# A nanobody against the helix and strand of a bacterial PIN domain

The surface covered on this bacterial PIN domain-containing protein includes a helix near its N-terminus and a strand leading into a proline-rich tail. The binder is a nanobody. All structures and binding outcomes described here are computed predictions, not measurements.

Target sequence: MNGIADTGFLVAFAARRDRFFPWAHALAERVEEPLLTCEPVLAEAAFHLRNSALVLRMLETGLVRVAFAIESHQSRLTALAKRYADQAPDLADLCLIRLSELHPKLPVITVDGDFRVYRRNGREAIPVIMPPGR

Starting nanobody: QVQLQESGGGSVQAGGSLRLSCVASGSILSILFMDWYRQAPGKQRELVAGIWDSGRTVYGDFVKGRFTISRDNAKNTVYLQMDSLKPEDTAVYYCAALVLESENIFKLYWGHGTQVTVSS

Predicted structure:
């Protein structure tokens, strides 16, 4: 399969003691190409892990690839921020919604249940992969 | 909620065979792939075999043609036929499935594991 990586997936993949570590590694075994992501997600992951080198190694080993340029999507991101103001999405969330619009067959791989409320292209549900119990 | 239940584990002599089964039950719209993993004491969990809903398969390098994965989509069941078993195949074998639970939500579920013991 292929997919779009959220912060929680990257943190779970890198942190052996994370409760979702087995979930993240099982998904990584089934991924056939680098997961698509954005720089805000990488920055969040580096912050949570307190280790920028781990995140840079994810790029180097091909776990993830940056496939998004915010400046190329500024008006759409602004519209999404306005539409979802009540959910208080961070910049990474907005970028991932837009990535899902650009890659409609790819699920967003996330630990965050709040991602289920977002829609793309107006009212289309975003495919997501989550841990059980979320 | 989805549950995965493995069966078919046990003890066998080297060179023998076992057939593992895993049944997925609960709130299931479809299952994209079903996999077998194994974990021996002190080792990391490793993929043994996986099968897509299309029937496309993948095997870990250590399998070397000795194991065959299959699935019955109507029964939400995956099988692992294990032949020419070696002592190094001794591990807990886990079923995993990526399940579409609702229109847009996939979840990866794990079974509880079944012990396979291969004595020399």
């Amino acid at each position: 399969m292929n997919g779009i990586a959220d912060t929680g997936f990257l943190v779970a993949f890198a942190a052996r003691r994370d409760r979702f570590f087995p979930w993240a590694h099982a998904l990584a075994e089934r991924v056939e190409e680098p997961l698509l992501t954005c720089e805000p997600v990488l920055a969040e992951a580096a912050f949570h892990l307190r280790n920028s080198a781990l995140v840079l190694r994810m790029l180097e080993t091909g776990l993830v690839r940056v496939a998004f340029a915010i400046e190329s999507h500024q008006s759409r991101l602004t519209a999404l921020a306005k539409r979802y103001a009540d959910q208080a999405p961070d910049l990474a969330d907005l970028c991932l919604i837009r990535l899902s619009e650009l890659h409609p067959k790819l699920p967003v791989i996330t630990v965050d249940g709040d991602f289920r409320v977002y829609r793309r292209n107006g009212r289309e549900a975003i495919p997501v992969i989550m841990p059980p119990g979320r | 909620q989805v549950q995965l239940q493995e069966s078919g584990g046990g003890s066998v002599q080297a060179g023998g065979s076992l057939r593992l089964s895993c049944v997925a039950s609960g709130s299931i719209l479809s299952i994209l792939f079903m996999d077998w993993y194994r974990q021996a004491p002190g080792k990391q969990r490793e993929l043994v075999a996986g099968i897509w809903d299309s029937g496309r398969t993948v095997y870990g390098d250590f399998v070397k043609g000795r194991f065959t994965i299959s699935r019955d989509n109507a029964k939400n069941t995956v099988y692992l036929q294990m032949d020419s078993l070696k002592p190094e195949d001794t591990a807990v074998y886990y079923c995993a499935a990526l399940v579409l639970e609702s229109e847009n939500i996939f979840k990866l579920y794990w079974g509880h594991g079944t012990q396979v013991t291969v004595s020399s």

Numbering is sequential along each chain and follows no antibody scheme. The binder's CDR1 and CDR2 loops surround target Arg30 on the helix, while CDR3 pairs its backbone with target Val128 and Met130 on the strand. Each round mutates the running best, initially the starting nanobody, and is compared with it.

## The helix arginine and the strand edge

Round 1 makes Val58→Ile/Lys107→Glu. In CDR2, Val58 grazes target Arg30; in CDR3, Lys107 lies against target Met130, Pro131 and Pro132, near the like-charged Arg116. The pair is predicted to be tolerated, without advantage, and is not kept. Ile58 rests on Arg30 and Glu107 forms a salt bridge with Arg116, whose benefit may be offset by the cost of desolvating the charges.

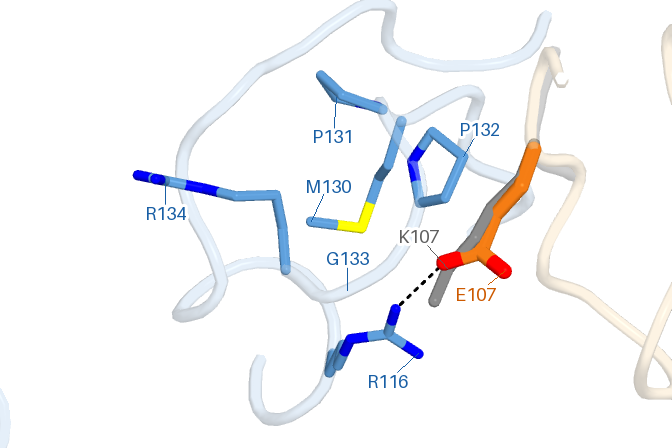
Lys107→Glu, old side chain gray and new orange, with target residues including Arg116, Met130 and Pro132 in blue. Here and below, any dashes link polar atoms that lie close in one sampled model; only those that persist from model to model count as bonds in the text.

Round 2, Asp35→Glu/Arg56→Lys, alters the salt bridges from CDR1 to target Arg30 and from CDR2 to target Glu32. The variant is predicted to bind far worse. No reliable pose emerges although both charges are conserved, suggesting that reach or shape matters in at least one bridge.

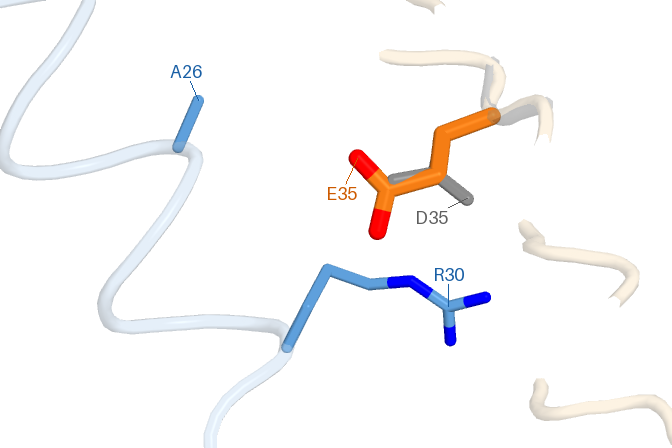
Asp35→Glu, overlaid on the earlier pose, beside target Ala26 and Arg30.

Round 3 tries Ile105→Val/Tyr109→Lys in CDR3, where Ile105 touches target Arg116 and Val128, and Tyr109 covers target Pro132. The result is a poorer predicted binder. Val105 keeps its partners and adds target Met130, but Lys109 finds no stable contact, so losing the ring against proline is a plausible cause.

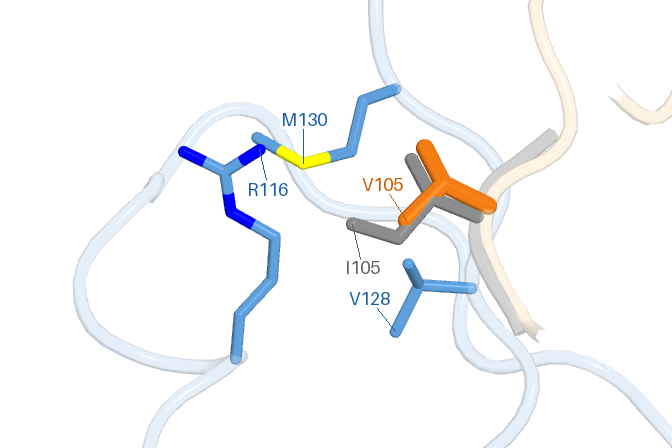
Ile105→Val beside target Arg116, Val128 and Met130.

In round 4, Phe33→Ala/Tyr109→Gln replaces the CDR1 ring on target Arg30 and the CDR3 ring on target Pro132. This is predicted to be severely damaging. The binder cannot be placed with confidence, and either lost ring could be responsible.

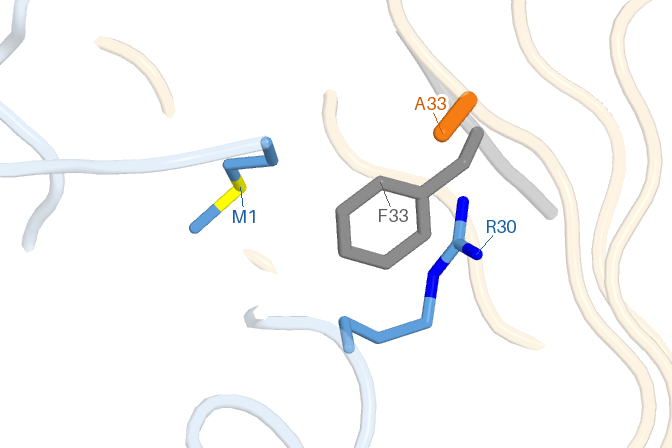
Phe33→Ala beside target Met1 and Arg30.

Round 5 introduces Trp52→Tyr/Asn104→Trp. Trp52 in CDR2 contacts target Met1 and Arg30; Asn104 in CDR3 touches target Ala125 and hydrogen-bonds to Ile126 and Val128. Predicted binding is about level, and neither mutation is kept. Tyr52 stays on Arg30 and hydrogen-bonds to target Met1 and Glu32. Trp104 trades Ile126 for target Arg116 and Pro127 but retains the backbone bond to Val128, which may matter more than the side chain.

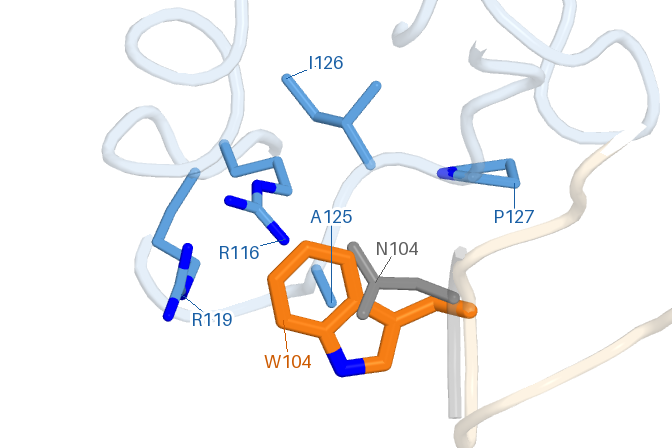
Asn104→Trp beside target Arg116, Ala125, Ile126 and Pro127.

Round 6 makes Gly50→Asn/Phe106→Trp. Gly50 in CDR2 scarcely reaches target Arg30, while Phe106 pairs with the target strand and leans on its Val128 and Ile129. By the model, binding is much less likely. There is no dependable pose to inspect, though either larger residue might crowd the interface.

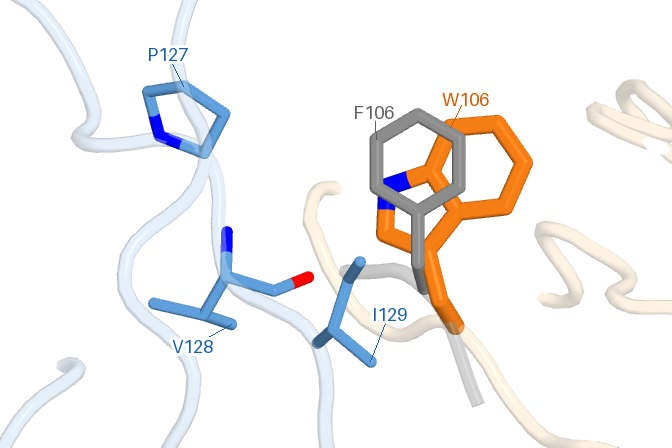
Phe106→Trp beside target Pro127, Val128 and Ile129.

## CDR3 and the hydrophobic surface beside the strand

Round 7, Asp35→Glu/Leu108→Lys, changes the acid that bridges to target Arg30 and a CDR3 leucine nestled against target Trp23 and Leu27. The pair is predicted to be highly damaging, with no settled pose. Burying a charge there should be costly, but Glu35 also appears in round 2 and may contribute.

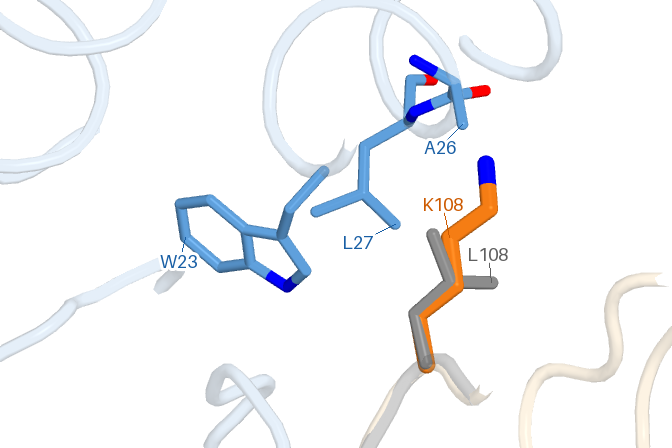
Leu108→Lys, overlaid on the earlier pose, beside target Trp23, Ala26 and Leu27.

Round 8 applies Ile105→Trp/Tyr109→His, replacing the isoleucine on target Arg116 and Val128 and the tyrosine on target Pro132. This is a far poorer predicted binder, lacking a convincing placement. Tryptophan may be too bulky, or histidine may cover the proline less well.

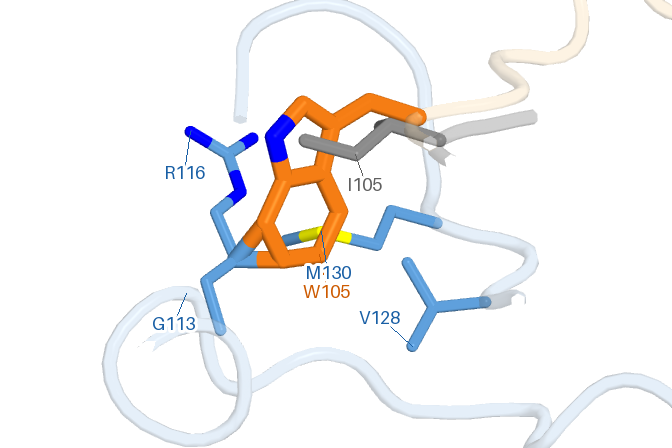
Ile105→Trp beside target Gly113, Arg116, Val128 and Met130.

Round 9 makes Phe106→Leu/Lys107→Val. The phenylalanine lies on target Val128 and Ile129, and the lysine runs along target Met130 to Pro132, near Arg116. The variant is predicted to bind far better and becomes the running best. Leu106 preserves the backbone pairing and the Ile129 contact, while Val107 sits against both prolines. Binder Leu47, Leu108 and Trp110 also gain contacts on the target helix. Exchanging a repelled charge for a nonpolar, strand-favoring residue may explain the gain, though this round does not separate the mutations.

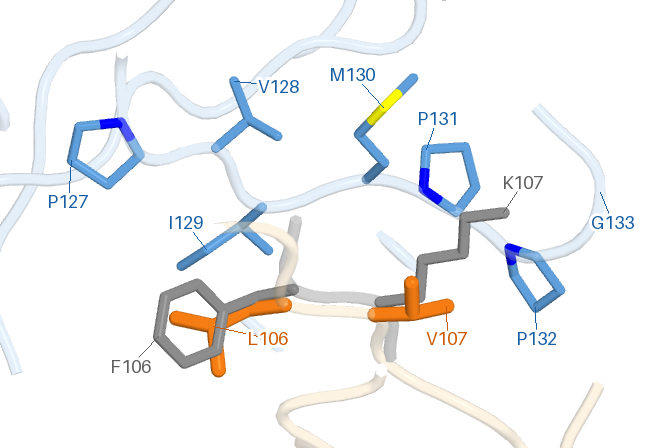
Phe106→Leu/Lys107→Val along the target from Pro127 to Gly133.

Round 10 tries Asn104→Pro/Leu106→Tyr, at residues that now touch target Ala125 and Ile129, respectively. The change is predicted to be tolerated but no better, so the running best stands. Pro104 adds target Pro127 and Tyr106 adds target Val128. Both keep their backbone hydrogen bonds, which probably accounts for the tolerance.

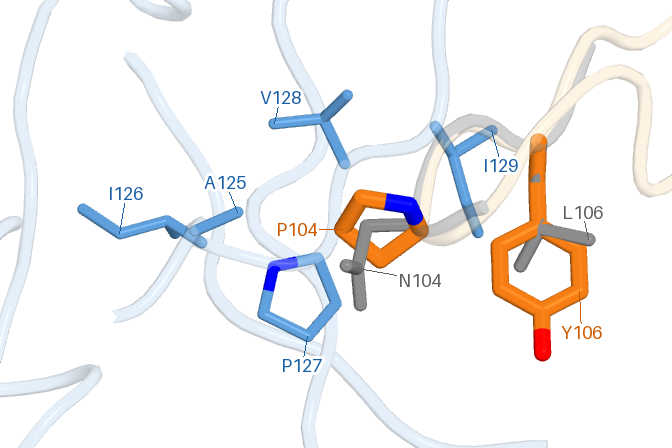
Asn104→Pro/Leu106→Tyr along the target from Ala125 to Ile129.

## CDR2 and the surroundings of the helix arginine

Round 11, Val58→Ile/Leu106→Phe, changes the valine at the fringe of target Arg30 and the leucine on target Ile129. It is predicted to be advantageous, and both mutations are carried forward. Ile58 meets Arg30, the restored Phe106 regains its packing against target Val128, and binder Phe33 reaches target Met1, suggesting a snugger fit. This design differs from the round 1 variant only at position 107, so the predictions favor valine over glutamate there.

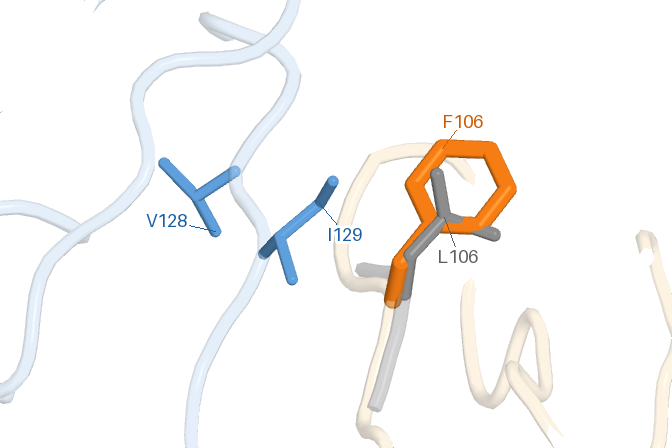
Leu106→Phe beside target Val128 and Ile129.

Round 12 makes Ile58→Asp/Ile105→Val. The first isoleucine rests on target Arg30, the second on target Arg116 and Val128. The variant is a better predicted binder and becomes the running best. Asp58 forms a salt bridge with Arg30, as binder Asp35 does, while Val105 touches only Val128. The new bridge is the likelier source of the gain, although neither mutation is tested alone.

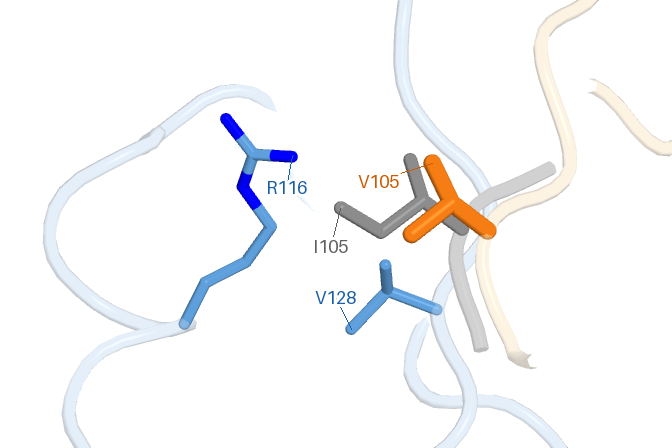
Ile105→Val beside target Arg116 and Val128.

Round 13 introduces Ile51→Gly/Leu98→Phe. Ile51 in CDR2 hardly contacts target Arg30; Leu98 in CDR3 touches target Met1 and Ile129. The pair is predicted to bind much worse. The pose shifts, yet both positions keep their partners, so the contacts do not explain the loss. Glycine may loosen the fold, or the ring may push the chains out of alignment.

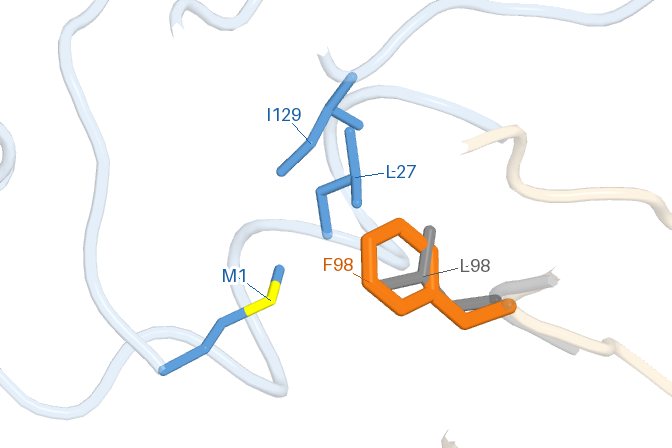
Leu98→Phe beside target Met1, Leu27 and Ile129.

In round 14, Gly50→Tyr/Trp52→Leu replaces the glycine skirting target Arg30 and the tryptophan covering target Met1 and Arg30. The model makes binding far less likely. Both new residues contact Arg30, but Leu52 misses Met1 and binder Asp58 loses its salt bridge. The tyrosine may intrude on the space that bridge needs.

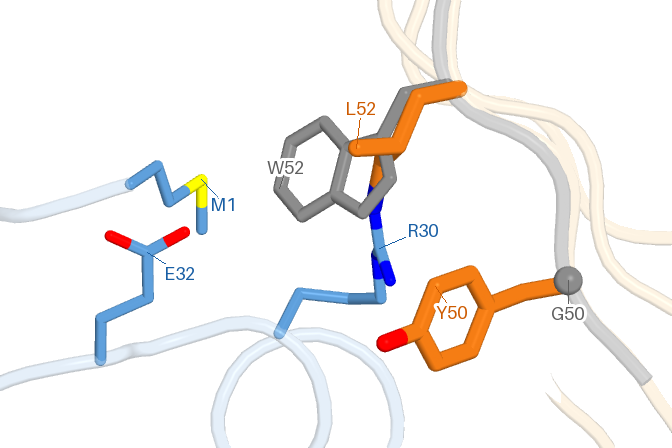
Gly50→Tyr/Trp52→Leu beside target Met1, Arg30 and Glu32.

## Across the helix, strand and tail

Round 15, Leu98→Asn/Tyr109→Arg, changes the leucine against target Met1 and Ile129 and the tyrosine against target Pro132. It is predicted to be very damaging, and no trustworthy pose remains. Both mutations bring polar groups to nonpolar surfaces, which probably suits neither site.

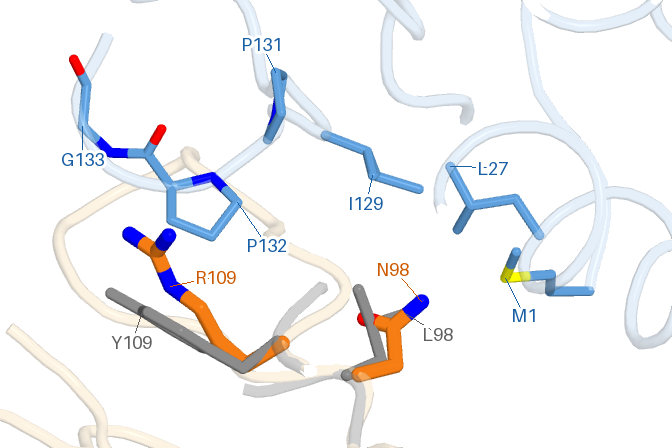
Leu98→Asn/Tyr109→Arg, overlaid on the earlier pose, near target Met1, Leu27, Ile129 and Pro132.

Round 16 makes Arg56→Asn/Leu108→Phe. Arg56 pairs with target Glu32, and Leu108 fits against target Trp23, Ala26 and Leu27. A much poorer predicted binder results. Phe108 keeps the leucine's partners, whereas Asn56 makes no lasting contact. The missing salt bridge is the simplest explanation, though the larger ring may also strain the fit.

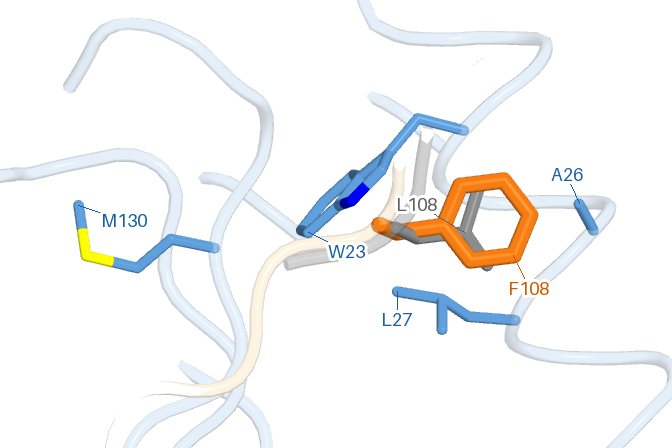
Leu108→Phe beside target Trp23, Ala26, Leu27 and Met130.

Round 17 tries Phe33→Ala/Val105→Met, where Phe33 covers target Met1 and Arg30 and Val105 touches target Val128. The variant is predicted to bind far worse. Met105 adds target Arg116, but Ala33 only brushes Arg30, and binder Leu98 leaves target Ile129. Together with round 4, this suggests that the ring at 33 matters, without isolating it.

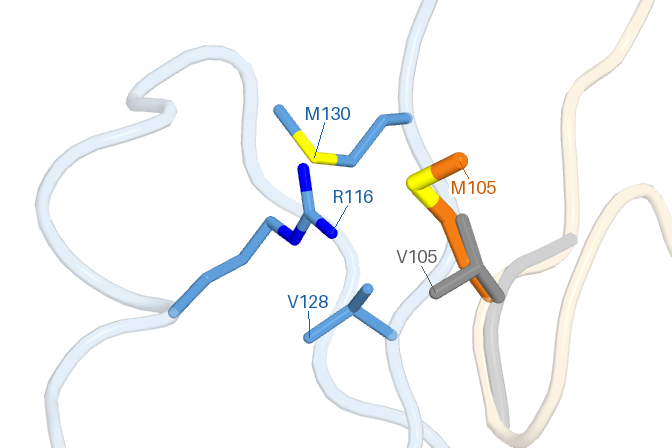
Val105→Met beside target Arg116, Val128 and Met130.

Round 18, Gly50→Asp/Val105→Gln, alters the glycine bordering target Arg30 and the valine on target Val128. It is predicted to be strongly damaging, with no well-defined pose. Position 50 may lack room even for a complementary charge, or glutamine may suit the strand poorly.

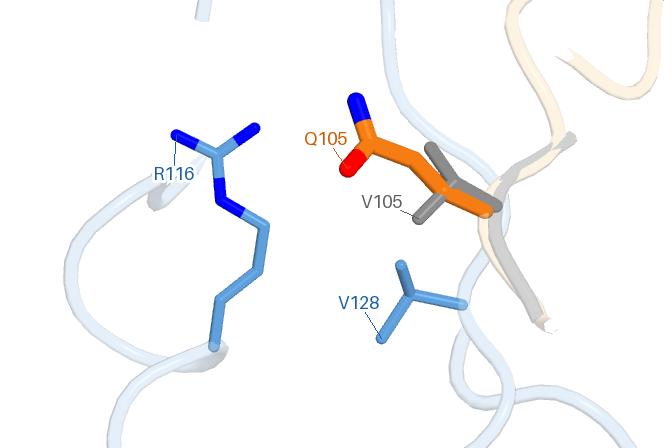
Val105→Gln beside target Arg116 and Val128.

## The interface as a whole

The best design comes from round 12. It differs from the start by Val58→Asp/Ile105→Val/Lys107→Val and is predicted to bind far better, with a confidently modelled interface.

Final nanobody: QVQLQESGGGSVQAGGSLRLSCVASGSILSILFMDWYRQAPGKQRELVAGIWDSGRTDYGDFVKGRFTISRDNAKNTVYLQMDSLKPEDTAVYYCAALVLESENVFVLYWGHGTQVTVSS

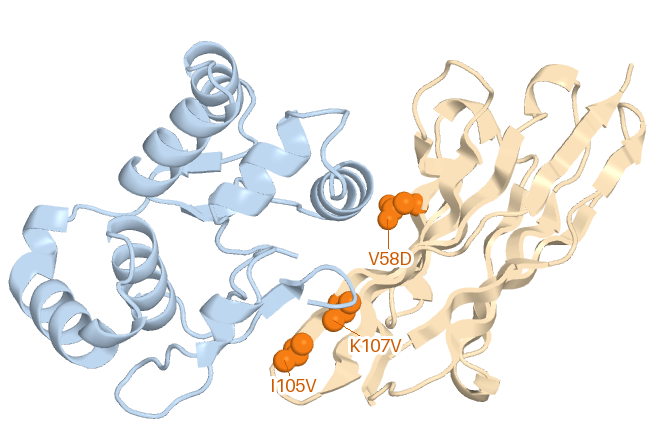
The final complex, target pale blue and binder pale orange, with side chains that differ from the start as orange spheres.

At the helix, the predictions favor enclosing target Arg30 with aromatic rings at binder positions 33 and 52 and aspartates at 35 and 58, while binder Arg56 pairs with target Glu32. Along the strand, they favor backbone pairing through binder positions 104, 106 and 108, supported by nonpolar side chains. These include compact, branched residues at 105 and 107, leucines at 98 and 108, and the tyrosine ring at 109 over target Pro132. Binder position 104 accepts varied side chains, and 106 accommodates phenylalanine, leucine or tyrosine.

Because the mutations come in pairs, the things to avoid are inferences. The predictions disfavor binders that enlarge Gly50, strip the ring from Phe33, replace Tyr109, alter the salt-bridging Asp35 or Arg56, or put polar groups at 98 or 108. At binder position 107, they favor a small nonpolar side chain against the target's prolines over either charge tried.